# Mutational analysis of a minibinder against Cas2

The target is the CRISPR-associated endoribonuclease Cas2 from Vineibacter terrae.

Target sequence: MTAVRTRYLVCYDVSDPSIRRMARRLTRLRNALKEDCLPVQYSVFLGDFTLAGCRGALTRIARIIDPSRDDVRLYPLPVNLQVHVIGRPILPDGIYTPIRHWTEPEGNAPR

Starting binder sequence: SRAELKAAIKIVAAYLNITGLSEEKFDKMVDLVEAEGGEEALLNYSEQIQQGGPDEKSEENEAFLDFFLDLVEQ

Predicted starting complex, target first:
Amino acid sequence: MTAVRTRYLVCYDVSDPSIRRMARRLTRLRNALKEDCLPVQYSVFLGDFTLAGCRGALTRIARIIDPSRDDVRLYPLPVNLQVHVIGRPILPDGIYTPIRHWTEPEGNAPR
Amino acid sequence: SRAELKAAIKIVAAYLNITGLSEEKFDKMVDLVEAEGGEEALLNYSEQIQQGGPDEKSEENEAFLDFFLDLVEQ
């Protein structure tokens, strides 16, 4: 029986009154996440973990962040994830398959 | 050009979540880069950001980060 894998959206907000400490902790966090996650947006990564993998990721994150200042959340994603995109995506299309780009309905504006 | 350097500085600041810098501060940072060097490193780092983020374990990128933070703190 294979271990169940769940995709997670890893979202974070690093804060420090010292710009240098903030920037250093932010880059350390990003570096750790890049080892097994894909960047989606500046403060958002996509991870794919077993339960044990998720606990390992949480342990690594906990060793980097300042729990009195930082906010890190892991949101499990549904198996049939469909992503709607507006604007210019930072990452190439196809990271979330299928992807639907939102457009305004043509010719439906009232007078 | 100064416009390119200023745009790159703004990109790096945004990526590092550094806020509250005035236009005068950005102009001073451009002046320092022009006087002390680092134009290529700045442009390369900003381009890496646009391509999915810099390799933060690179010696060049670590040195650049130190240099950039020094600019901000001046």

All structures and changes in binding are computational predictions, unconfirmed by measurement.

## 1. E62K+L65I

Taken as a pair, E62K+L65I is predicted to disfavor binding relative to the starting design, the first reference. In binder helix 4, L65 rests against target R24 and T27, whereas I65 only grazes T27. K62 loses the glutamate's marginal contact with target R24. Poorer packing and added positive charge near an arginine may both contribute.

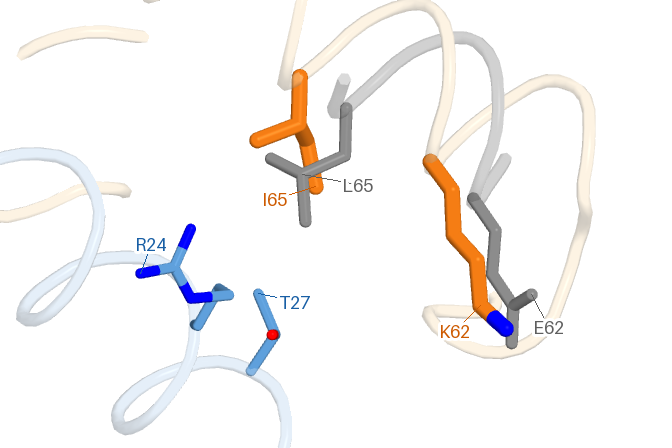
E62K+L65I near target R24 and T27, with old side chains gray, new ones orange and target residues blue. In every panel, a dashed line is a polar contact in that particular model; only those that persist from model to model count as bonds in the text.

## 2. L69E+E73T

L69E+E73T is predicted to lose by a wide margin. In reference helix 4, L69 lies against target R20 and A23, and E73 forms a salt bridge with R20. The variant cannot be placed reliably, so blaming the loss of these hydrophobic and ionic contacts remains an inference.

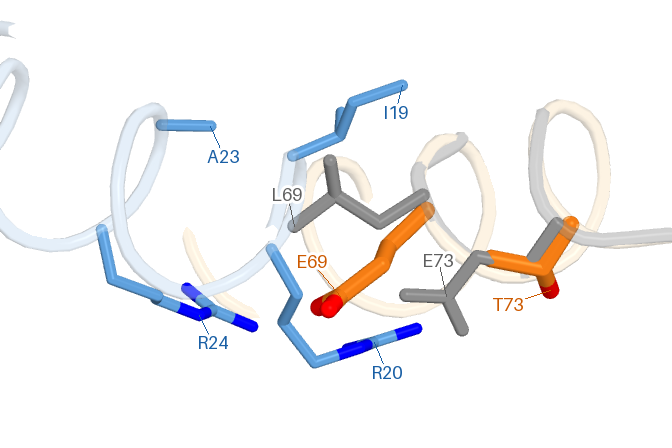
L69E+E73T overlaid on the reference pose, with target I19, R20, A23 and R24.

## 3. S58E+N61Q

The S58E+N61Q variant is predicted to bind better and becomes the reference. Neither original helix 4 residue has a stable target contact. Now E58 forms a salt bridge with target R28, while Q61 meets target T27 and hydrogen-bonds to N31. Complementary charge and glutamine's extra methylene plausibly both help. Elsewhere, binder L16 gains contact with target A23, and binder D55 pairs with target K34.

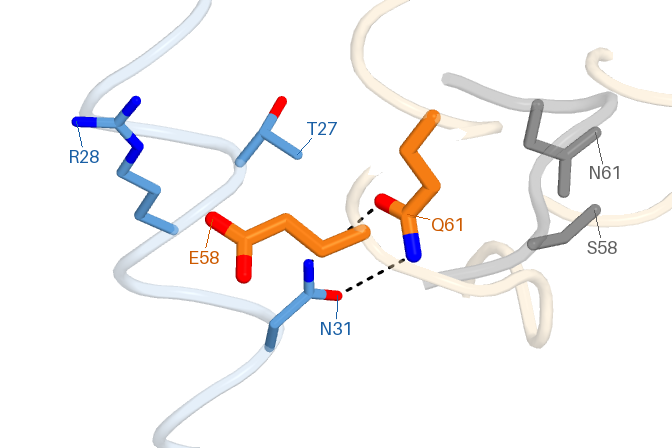
S58E+N61Q with target T27, R28 and N31.

## 4. I49F+Q50N

Taken together, I49F+Q50N is predicted to disfavor binding strongly. In binder helix 3, I49 packs against target Y42, which the larger F49 only brushes. N50 gains a hydrogen bond to that tyrosine, but binder Q61 loses its packing against target T27. The new bond apparently cannot offset a poorer fit.

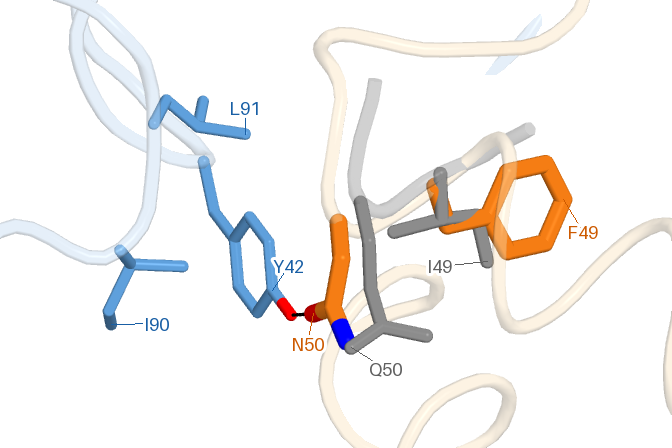
I49F+Q50N with target Y42, I90 and L91.

## 5. I49V+D66F

I49V+D66F amounts to a large predicted loss, and yields no trustworthy binding geometry. Valine shortens the side chain that meets target Y42, while phenylalanine removes the helix 4 carboxylate bridging target R20 and R24. Either could be responsible.

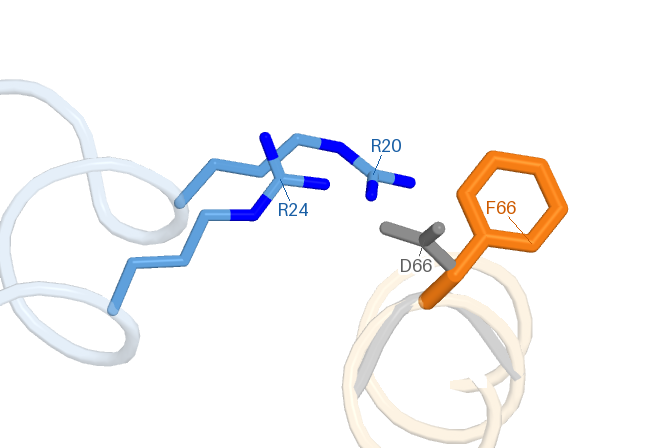
D66F overlaid on the reference pose, with target R20 and R24.

## 6. P54A+Q61R

The P54A+Q61R variant is dropped, with much weaker predicted binding. The backbone of binder loop residue P54 hydrogen-bonds to target K34, which A54 scarcely reaches. R61 still contacts target T27 but loses the bond to N31. The binder also shifts, perhaps because proline's rigidity and glutamine's amide help hold it in position.

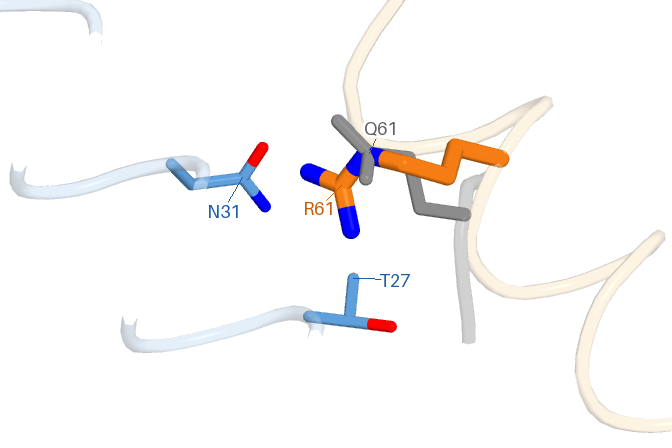
Q61R with target T27 and N31.

## 7. K57N+Q61N

In combination, K57N+Q61N is predicted to disfavor binding. Binder loop position 57 has no persistent target contact before or after. Shortening Q61 gives up the packing against target T27 and the hydrogen bond to N31, suggesting that reach matters. The salt bridge from binder D55 to target K34 also disappears.

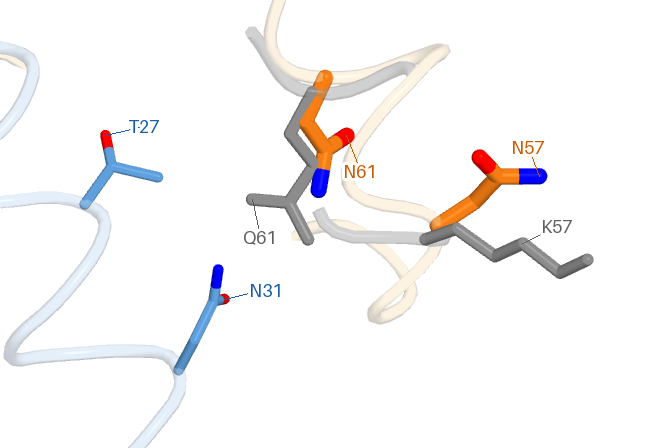
K57N+Q61N with target T27 and N31.

## 8. E62L+A63K

E62L+A63K is a predicted winner and becomes the reference. In binder helix 4, position 62 trades a salt bridge with target R28 for packing against target R24, while position 63 remains unengaged. Leucine may suit the aliphatic stem of arginine, although an indirect contribution from K63 cannot be excluded.

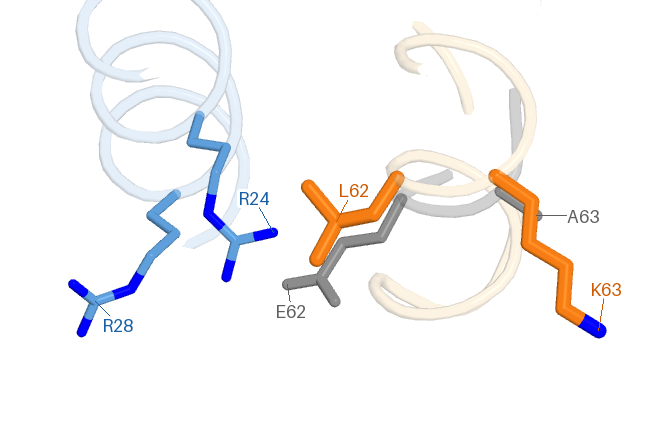
E62L+A63K with target R24 and R28.

## 9. A14E+L16Y

The A14E+L16Y variant is rejected, as its computed binding is far worse. In reference helix 1, A14 lightly touches target Y42, and L16 skims target M22, A23 and L26. Both mutations add bulk and one adds charge, but without a dependable model of the complex, the cause is unresolved.

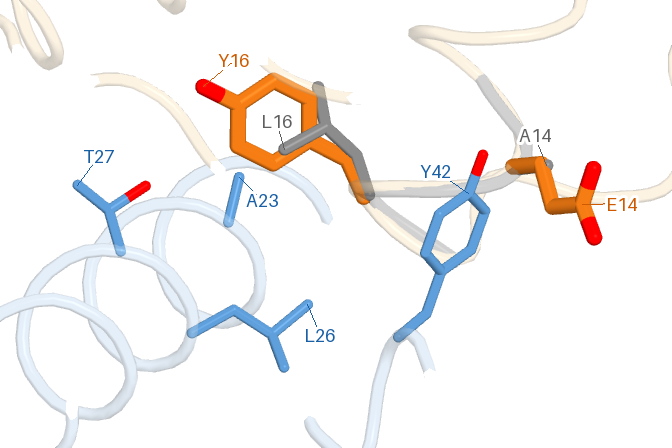
A14E+L16Y overlaid on the reference pose, with target A23, L26, T27 and Y42.

## 10. L16F+G53R

Taken jointly, L16F+G53R is expected to disfavor binding strongly, and the variant's placement is uncertain. In the reference, loop residue G53 makes a backbone hydrogen bond to target K34. Arginine could restrict that backbone or repel the lysine, though its effect cannot be separated from that of the ring at binder position 16.

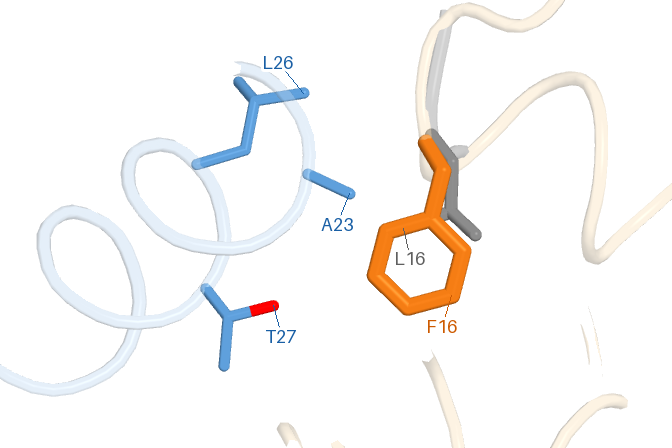
L16F overlaid on the reference pose, with target A23, L26 and T27.

## 11. I11F+E73R

I11F+E73R counts as a heavy loss in predicted binding. In binder helix 1, F11 engages target Y42 more fully than isoleucine does. However, R73 replaces a salt bridge to target R20 with a like charge, and binder D70 loses its own bridge to R20. Repulsion is the likelier explanation.

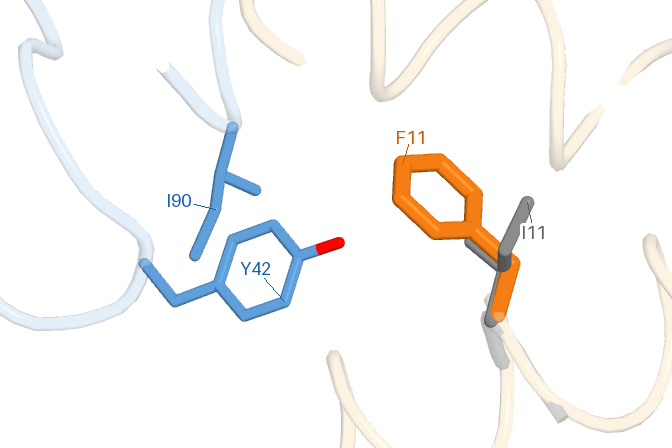
I11F with target Y42 and I90.

## 12. I11M+G52A

The I11M+G52A variant is set aside, with weaker predicted binding. Binder M11, like isoleucine, hardly contacts target Y42. In the binder loop, A52 adds only a glancing contact with target P92, while neighboring G53 loses its hydrogen bond to target K34. The loop may depend on glycine's conformational freedom.

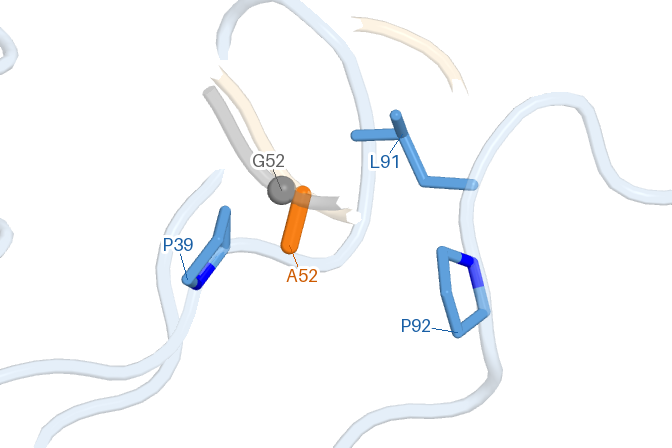
G52A with target P39, L91 and P92.

## 13. G52F+E58W

As a pair, G52F+E58W is predicted to disfavor binding greatly. Binder F52 packs against target P39, and W58 against target T27 and R28. Yet binder G53 again loses its bond to target K34, and the negative charge beside R28 is gone. Added aromatic surface seems a poor substitute for these features.

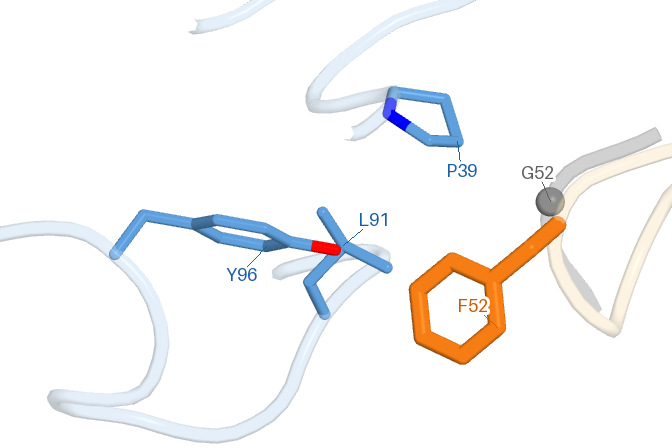
G52F with target P39, L91 and Y96.

## 14. Q51F+Q61N

Q51F+Q61N represents a large setback for predicted binding. Position 51, in binder helix 3, makes no lasting target contact with either side chain. Binder N61 keeps the hydrogen bond to target N31 this time, but again lacks packing against T27. This fits a preference for glutamine, although the contacts do not explain so large a loss.

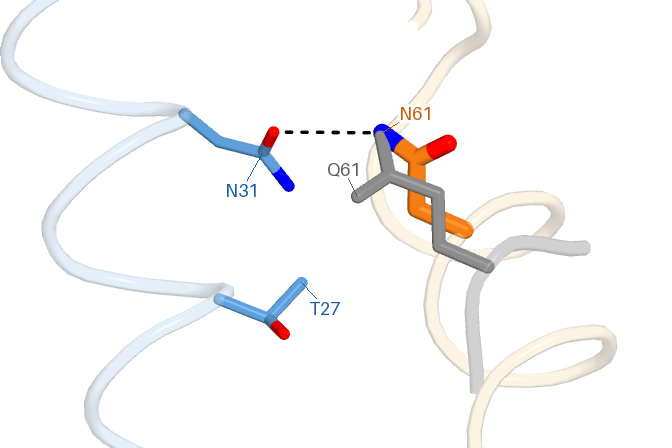
Q61N with target T27 and N31.

## 15. L65H+L69V

The L65H+L69V variant brings no clear predicted gain or loss, so the reference stands. Binder H65 exchanges contacts with target A23 and R24 for packing and a hydrogen bond at T27. Binder V69 retains target R20 and adds I19. These gains may balance the losses, which include the bond from binder G53 to target K34.

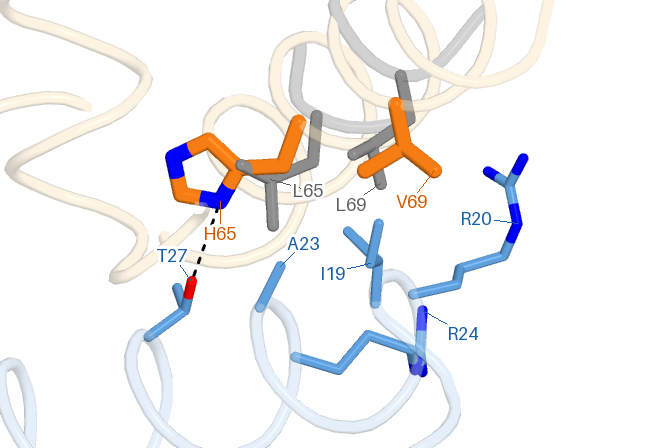
L65H+L69V with target I19, R20, A23, R24 and T27.

## 16. L16Y+E56M

Taken together, L16Y+E56M is predicted to favor binding and is carried forward. Binder Y16 settles against target A23 and L26, which leucine only skims, while loop position 56 stays without a stable contact. The ring plausibly fills space along the target helix. L16Y also appears in the much poorer variant 9, so the accompanying mutation matters: A14E may be harmful, E56M helpful, or both.

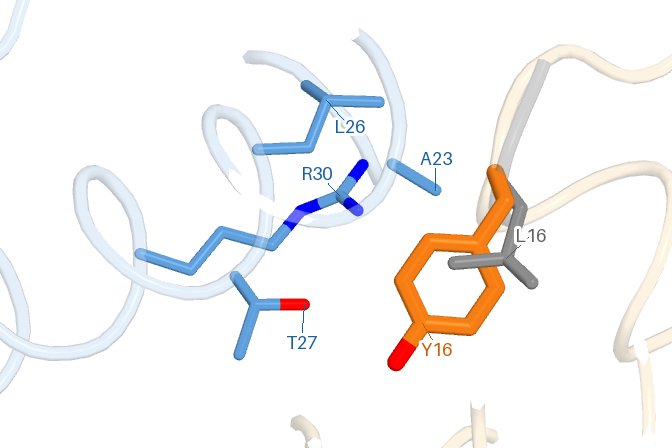
L16Y with target A23, L26, T27 and R30.

## The final design and the target's preferences

The best design carries L16Y+E56M+S58E+N61Q+E62L+A63K and is predicted, in a confidently modelled complex, to bind far better than the start.

Final binder sequence: SRAELKAAIKIVAAYYNITGLSEEKFDKMVDLVEAEGGEEALLNYSEQIQQGGPDMKEEEQLKFLDFFLDLVEQ

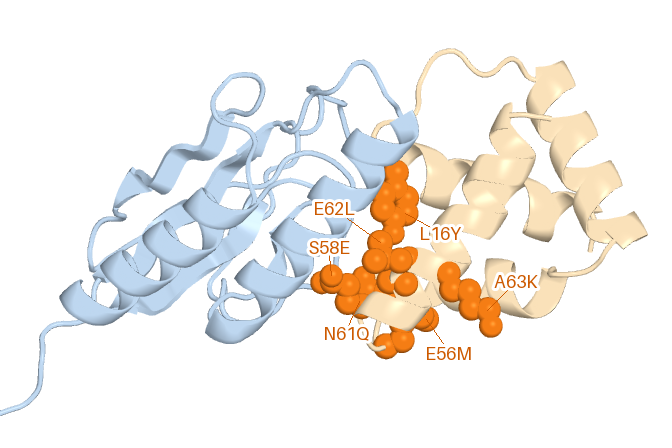
The final complex, with the target pale blue, the binder pale orange and mutated side chains as orange spheres.

The predictions favor acidic residues on binder helix 4 facing the target's arginines: D66, D70 and E73 around R20, D66 also at R24, and E58 at R28. Glutamine suits binder position 61, reaching both target T27 and N31. Binder leucines 62, 65 and 69 supply packing along the same target helix, with L65H+L69V tolerated.

Elsewhere, the favored design sets Y16 against target A23 and L26, I18 against target I19, and Y15 and I49 against target Y42. Backbone hydrogen bonds link binder Y15 to target R30 and binder P54 to target K34.

Because the mutations come in pairs, individual cautions are inferences. The predictions argue against positive charge facing target R20, removal of the acids around it, asparagine or arginine at binder position 61, and replacement of binder I49 or the G52–G53–P54 loop.